Designing a minibinder against L-threonylcarbamoyladenylate synthase

The surface covered by the binder comprised a helical stretch, the loops beside it and neighboring strands, with hydrophobic side chains lying among polar and charged ones. It belonged to L-threonylcarbamoyladenylate synthase from a Saprospiraceae bacterium, and the binder was a 68-residue protein with four helices.

Target sequence: MLELDQIVHTLQRGGIIIYPTETIWGLGCDATSGKSVEKLHSVKKRPSTRPFTVLVNSLEMLHEYVVEVHPRLETLLLYHQRPLTVIYNQVRSLPKVLRSDRQSVAIRMTLDPFCSSVIDAFGKPIIATSANISEQPFPANFHQIDYQLLQQVDYVVKHKQESLSRQDPSVVVRMSDKAELEFLRT

Starting binder sequence: NSSSSNLSSEEKEERLKSIMMGMDDEDLEELLKMVAKGDSDEKLIKFLKDKGLSDEDVKVIMDVLNEN

Co-folded model of the target and the binder:
Amino acid sequence: MLELDQIVHTLQRGGIIIYPTETIWGLGCDATSGKSVEKLHSVKKRPSTRPFTVLVNSLEMLHEYVVEVHPRLETLLLYHQRPLTVIYNQVRSLPKVLRSDRQSVAIRMTLDPFCSSVIDAFGKPIIATSANISEQPFPANFHQIDYQLLQQVDYVVKHKQESLSRQDPSVVVRMSDKAELEFLRT
Amino acid sequence: NSSSSNLSSEEKEERLKSIMMGMDDEDLEELLKMVAKGDSDEKLIKFLKDKGLSDEDVKVIMDVLNEN
Repeated sequence: MLELDQIVHTLQRGGIIIYPTETIWGLGCDATSGKSVEKLHSVKKRPSTRPFTVLVNSLEMLHEYVVEVHPRLETLLLYHQRPLTVIYNQVRSLPKVLRSDRQSVAIRMTLDPFCSSVIDAFGKPIIATSANISEQPFPANFHQIDYQLLQQVDYVVKHKQESLSRQDPSVVVRMSDKAELEFLRT
Repeated sequence: NSSSSNLSSEEKEERLKSIMMGMDDEDLEELLKMVAKGDSDEKLIKFLKDKGLSDEDVKVIMDVLNEN
């Protein structure tokens, strides 16, 4: 657990990590720190109009940050087997820099044991975004990550650096409001 | 053995996992949207049948969704 302690220490100080996820290698930071999220936008050269994804590792943590989750959606989240990101309309305790123009936040309940272990040890959600400078190709594996990016982050996770596993993208779902539902019923 | 319609809760949950894993991305996205909107059982059942799920699998899904 020496690496896990280093990761958590980095996150606690507002640092940026490069780490493996269930989709692709990601950039991450404390999702509850507006300062850290702003630093990540700067490192990635990503405009604030394209917000990052938040990782949680349980329904219990999800409920700390999302106001309402339909009970049937909770059931489907519990039993999903593929990477799944949901865009929630009503969130709390997350910085404004994570919110889209519609005040919504993209959250994935991670299936990855490593990501789950980091989140458990850190006790808070973390950011996940692809480990590339904006407009550059997504890295298929650790060795495709831009060397300049590796030099700009505060910690590069050593776990799974030699993995060549195929990475599947997340399924993304936006929560609808009642007005959209009524419009669709005509 | 549970070859009949008397699946345990655990067996129903495992069947739901398998069904969701087998759905293509567009169908899974639509199912999640319908559930998040609070669509009726009738709409969910119709959707699932239109995607070719058996009556038994549709019942398993609805049983698990209604337990919570």

At the start, the binder's first helix lay against target Leu76, Tyr79 and the loop through Arg82. Its second helix reached target Leu84 and Val173, while its third and fourth met Arg72. Every structure and outcome here was computed, and none was confirmed by experiment. Each candidate was made from the best design so far and compared with it.

The first candidate combined M20L/F47L. Binder Met20 had rested against target Leu76 and His80, while Phe47, in the third helix, had no consistent contact with the target. The pair came out far behind in the prediction, with no reliable placement on the target. Shrinking Phe47 may have weakened the binder's own core, although the two replacements were not separated.

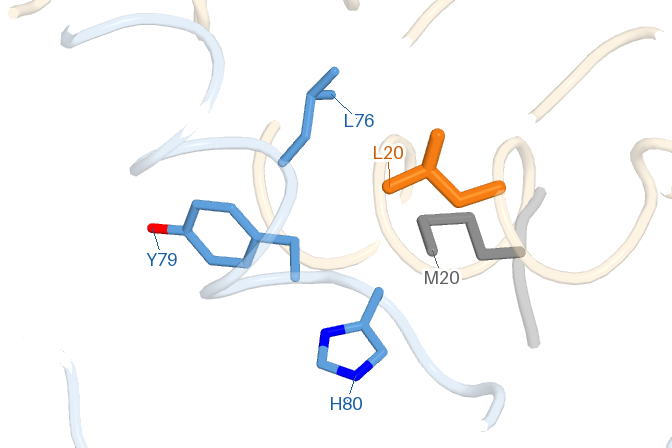
M20L beside target Leu76, Tyr79 and His80, with the old side chain gray, the new one orange and target residues blue. The close-ups each come from a single predicted structure, whose polar contacts are dashed; only those that persist from model to model count as bonds in the text.

In L32Y/M62R, binder Leu32 had nestled among target Leu76, Leu84 and Val173, and Met62 had only grazed Arg72. This candidate fell far behind, and its position on the target was uncertain. Tyrosine may have been too bulky for that hydrophobic spot, and the new arginine could have been repelled by target Arg72.

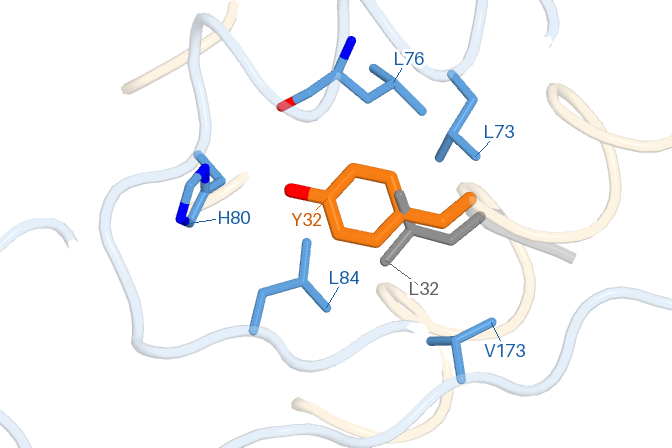
L32Y overlaid on the earlier pose, near target Leu76, Leu84 and Val173.

M20L/L32V revisited binder Met20, against target Leu76 and His80, and binder Leu32, against Leu76, Leu84 and Val173. It came out ahead in the prediction and became the best design so far. Leu20 lay against target Leu76 and Tyr79, with a backbone hydrogen bond to Arg82, and Val32 kept its predecessor's partners. Binder Lys33 gained contact with target Val173, while binder Leu16 lost touch with Leu76. More compact hydrophobic side chains may have let the helices settle better. Since leucine was acceptable at position 20 here, F47L became the likelier cause of the first result.

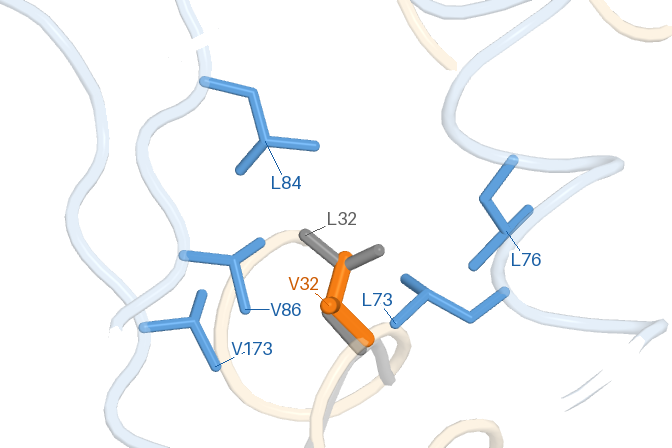
L32V beside target Leu76, Leu84 and Val173.

The next candidate carried E13D/L31P/V35M. Binder Glu13 had leaned on target Tyr79 and hydrogen-bonded to it, Leu31 had touched Leu76, and Val35 had sat against Arg72, Leu73 and Leu76. The prediction put it far behind and left its docking unresolved. Proline lacks the backbone hydrogen that a helix needs, making L31P a strong suspect, though the shorter aspartate or longer methionine could also have fitted poorly.

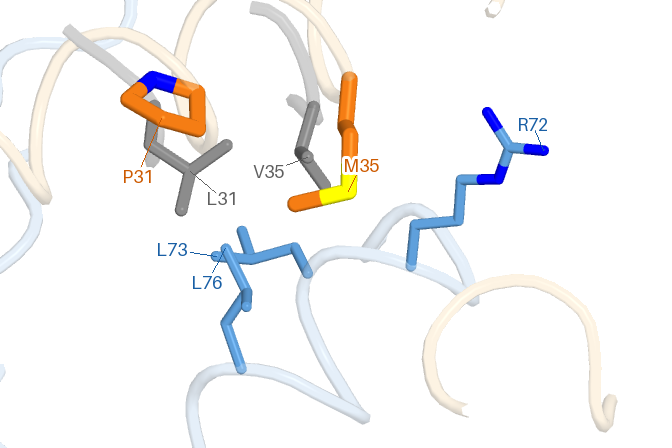
V35M and L31P overlaid on the earlier pose, near target Arg72, Leu73 and Leu76.

L20K/G38N changed binder Leu20, which lay on target Leu76 and Tyr79, and Gly38, a loop residue that brushed His70. The result was far behind, with no dependable model of the complex. Lysine probably brought an unwelcome charge into a hydrophobic contact, and the loop may have needed glycine's flexibility.

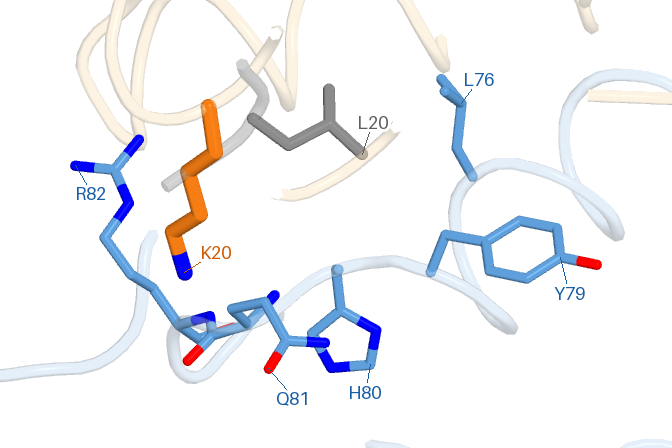
L20K overlaid on the earlier pose, near target Leu76, Tyr79 and Arg82.

Before M21L/D41Y, binder Met21 had rested on target Gln81 and Arg82, and Asp41 had formed a salt bridge with Arg72. The replacements left the candidate far behind and without a trustworthy pose. Tyrosine could not supply the negative charge that had paired with the arginine, a plausible cause, though the leucine's share was unknown.

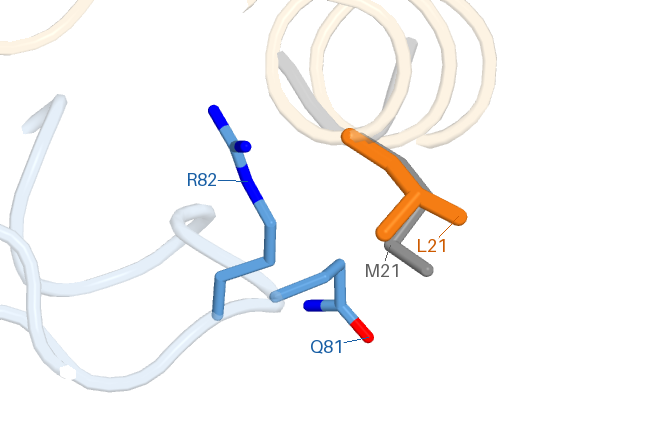
M21L beside target Gln81 and Arg82.

L20Y/M23Q/L44Y involved binder Leu20, against target Leu76 and Tyr79, Met23, whose backbone hydrogen-bonded to Arg82, and Leu44, which scarcely reached Arg72. It too landed far behind, and no convincing arrangement emerged. Glutamine could in principle have kept a backbone bond, so crowding by the tyrosines, at the interface or within the binder, seemed more likely.

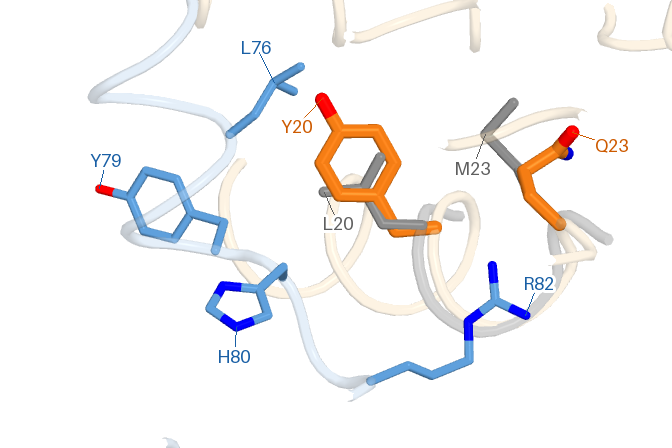
L20Y and M23Q overlaid on the earlier pose, near target Leu76, Tyr79 and Arg82.

Both replacements in E29L/A36E lay in the binder's second helix, where Glu29 had touched target Val173 and Ala36 had touched Met175. The prediction placed this candidate far behind and could not position it with confidence. Leucine might seem a natural partner for a valine, but any benefit may have been outweighed by forcing a larger, charged glutamate against target Met175.

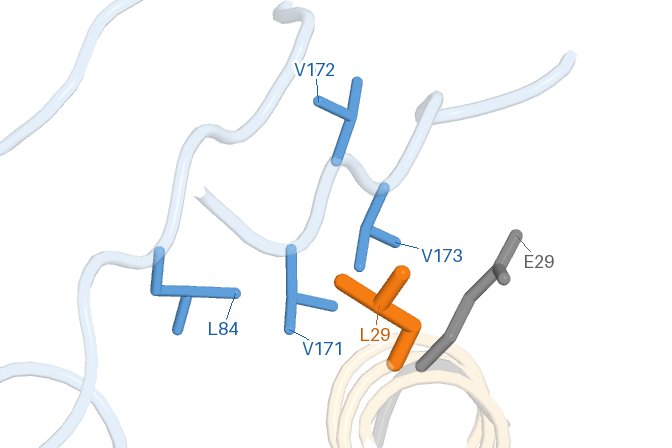
E29L overlaid on the earlier pose, near target Leu84, Val171 and Val173.

K33F/L65I altered binder Lys33, which lay on target Val173, and Leu65, which spanned Arg72, Thr75 and Leu76. It came out far behind in the prediction. Phe33 merely brushed target Arg174, and Ile65 retained Arg72 and Thr75 but lost Leu76. Binder Leu31 also lost target Leu76, although binder Asp39 gained a backbone hydrogen bond to Arg72. Looser packing around target Leu76 was a likely cause, suggesting that even an isomer of leucine could have the wrong shape.

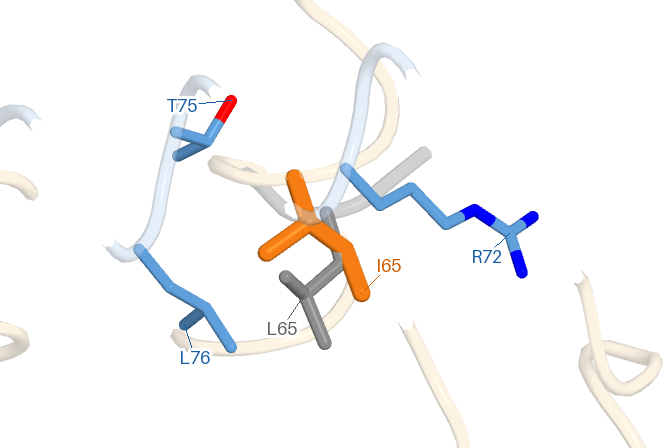
L65I beside target Arg72, Thr75 and Leu76.

For E13R/D25G/K43S, the old binder residues were Glu13, hydrogen-bonded to target Tyr79, Asp25, which formed a salt bridge with Arg82 and touched Val171, and Lys43, with no stable target contact. This candidate came out behind. Arg13 preserved the packing and hydrogen bond with target Tyr79, Gly25 hardly reached Arg82, and Ser43 stayed clear of the target. Binder Leu20 lost its backbone bond to Arg82, and binder Lys33 and Val64 lost target Val173 and Tyr79, respectively. Glycine and serine both favor helices less than the residues they replaced, which may have loosened the binder more widely.

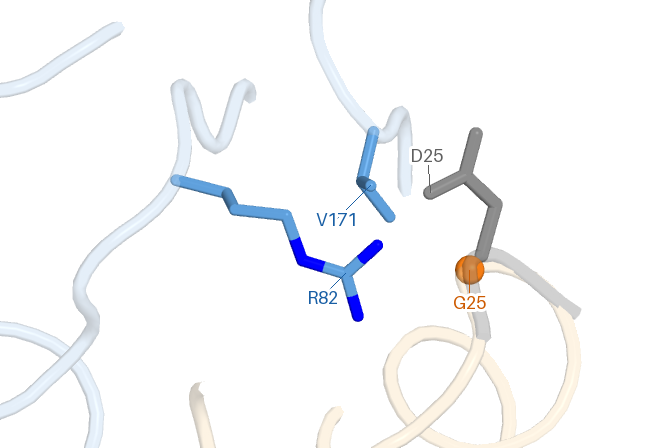
D25G beside target Arg82 and Val171.

E13N/L31Q/D41S replaced binder Glu13, Leu31 and Asp41, the respective partners of target Tyr79, Leu76 and Arg72. It trailed far behind, with no credible pose. Asparagine shortened the reach toward the tyrosine, glutamine put a polar group against the leucine, and serine removed the charge facing the arginine. Any of these could have been responsible.

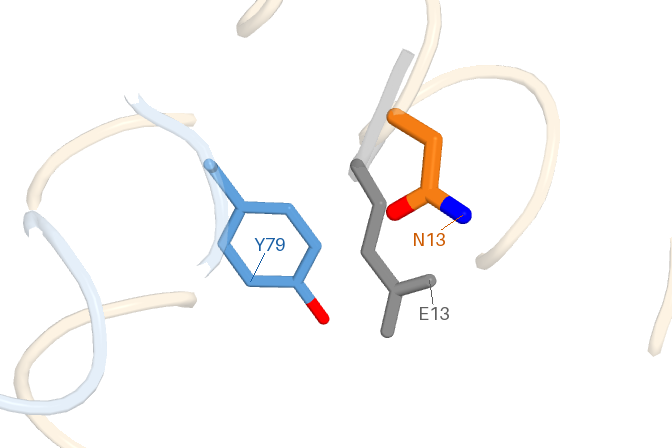
E13N overlaid on the earlier pose, near target Tyr79.

In the binder's first helix, L16R/L20S changed Leu16, which rested on target Tyr79, and Leu20, which touched both Tyr79 and Leu76. The prediction left it far behind and gave no secure placement. Exchanging both leucines for a charged and a small polar residue probably stripped the hydrophobic cover from this part of the target.

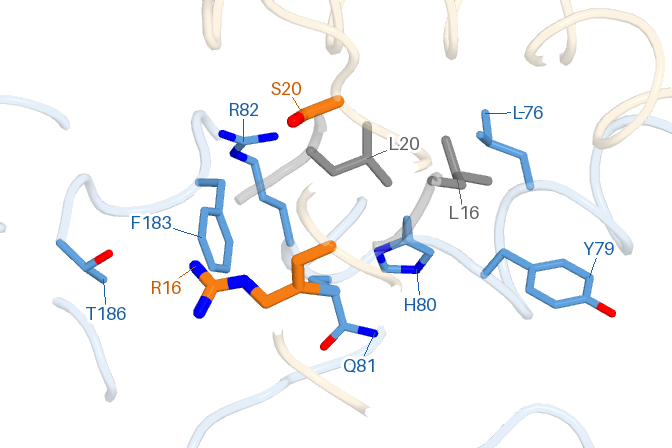
L20S and L16R near target Leu76, Tyr79 and His80.

V32F/L65N concerned binder Val32, among target Leu76, Leu84 and Val173, and Leu65, against Arg72, Thr75 and Leu76. Far behind in the prediction, this candidate could not be docked reliably. Like tyrosine earlier, phenylalanine may have overfilled position 32, while asparagine offered little hydrophobic surface at position 65.

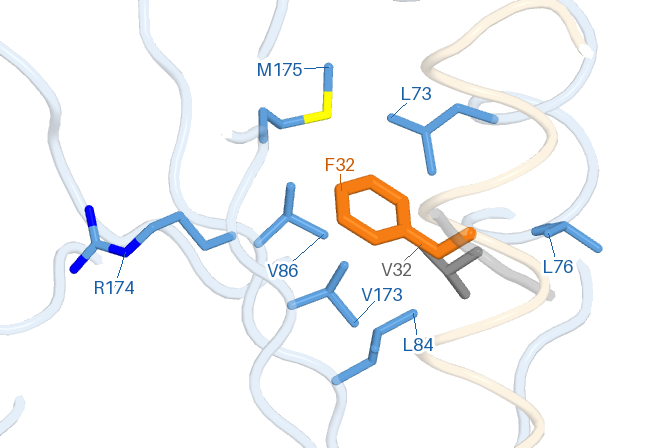
V32F overlaid on the earlier pose, near target Leu76, Leu84 and Val173.

With K17F/V64S, the affected contacts were those of binder Lys17 with target Tyr79 and Gln81, and of binder Val64 with Tyr79. The candidate came out far behind, its pose in doubt. A rigid ring may have suited this polar edge less than a flexible lysine, and serine probably covered the tyrosine less well than valine.

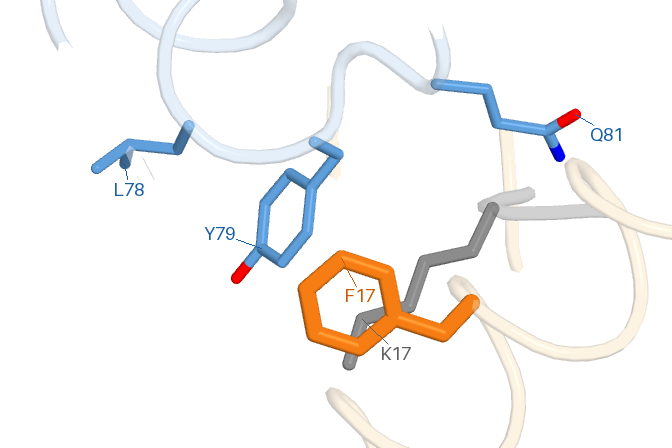
K17F beside target Leu78, Tyr79 and Gln81.

M21K/A36G changed binder Met21, against target Gln81 and Arg82, and Ala36, against Met175. The prediction put this pair ahead, and it was carried forward as the best design so far. Lys21 touched only target Gln81, Gly36 skimmed His70, Leu73 and Met175, and binder Val32 lost contact with Leu76. Lysine may have suited the polar surroundings, and glycine may have relieved crowding, but the reduced contacts did not themselves explain the gain.

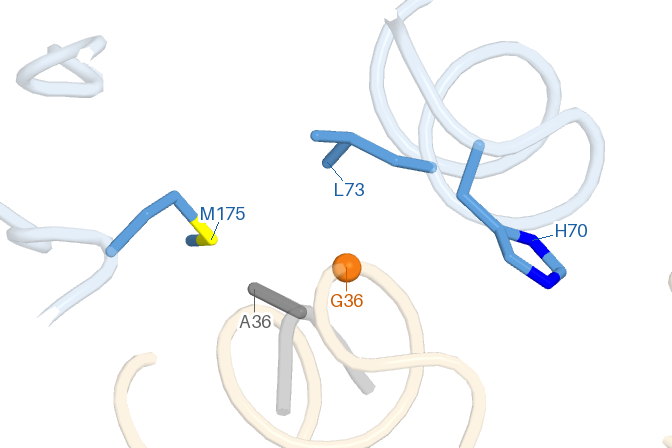
A36G beside target His70, Leu73 and Met175.

D25A/E29A/D39A exchanged three acidic binder residues for alanine. Asp25 had paired with target Arg82 and touched Val171, Glu29 by now had a salt bridge to Arg185 as well as its contact with Val173, and Asp39 had just grazed Arg72. This candidate came out ahead and became the best design so far. Ala25 only brushed target Arg82 and Val171, Ala29 the strand from Val171 to Val173, and Ala39 Arg72. The lost salt bridges were evidently dispensable in this combination. Alanine, unlike the glycine tried at position 25, favors helices, and it may also have spared the cost of burying charges beside valines.

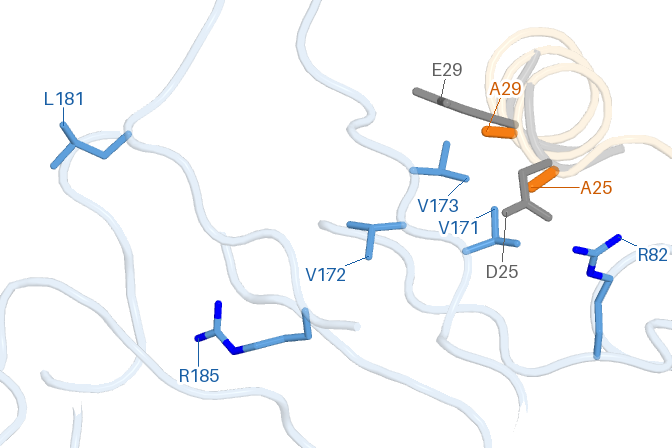
E29A and D25A beside target Arg82, Val171, Val173 and Arg185.

That candidate was the best design overall, far ahead of the start and with a confidently predicted interface. It carried M20L/M21K/D25A/E29A/L32V/A36G/D39A.

Final binder sequence: NSSSSNLSSEEKEERLKSILKGMDAEDLAELVKMVGKGASDEKLIKFLKDKGLSDEDVKVIMDVLNEN

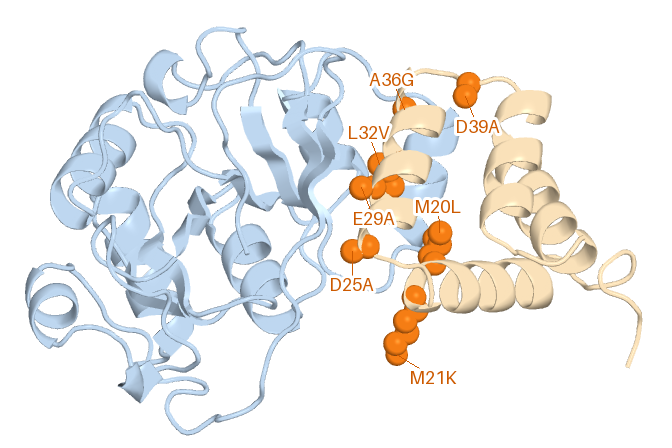
The whole final complex, with the target pale blue, the binder pale orange and side chains that differ from the start as orange spheres.

Because replacements always came in groups, the lessons for single positions remained inferences. The predictions favored aliphatic side chains of moderate size over the target's hydrophobic center: binder Leu20, Leu31, Val35 and Leu65 around target Leu76, binder Val32 against target Leu84 and Val173, and binder Leu16 and Val64 on target Tyr79. Around this center they favored keeping binder Glu13 and Lys17 beside target Tyr79, binder Asp41 and Asn66 facing target Arg72, and the backbone of binder Met23 bonded to target Arg82. Lysine suited binder position 21, and small, uncharged residues suited positions 25, 29, 36 and 39, with alanine preferred at 25.

The predictions argued against aromatic rings at binder positions 20 and 32, polar or charged residues in the hydrophobic center, proline within a helix, a large side chain at 36, and loss of the acid at 41. Overall, they favored a compact hydrophobic fit to this target over keeping every peripheral salt bridge.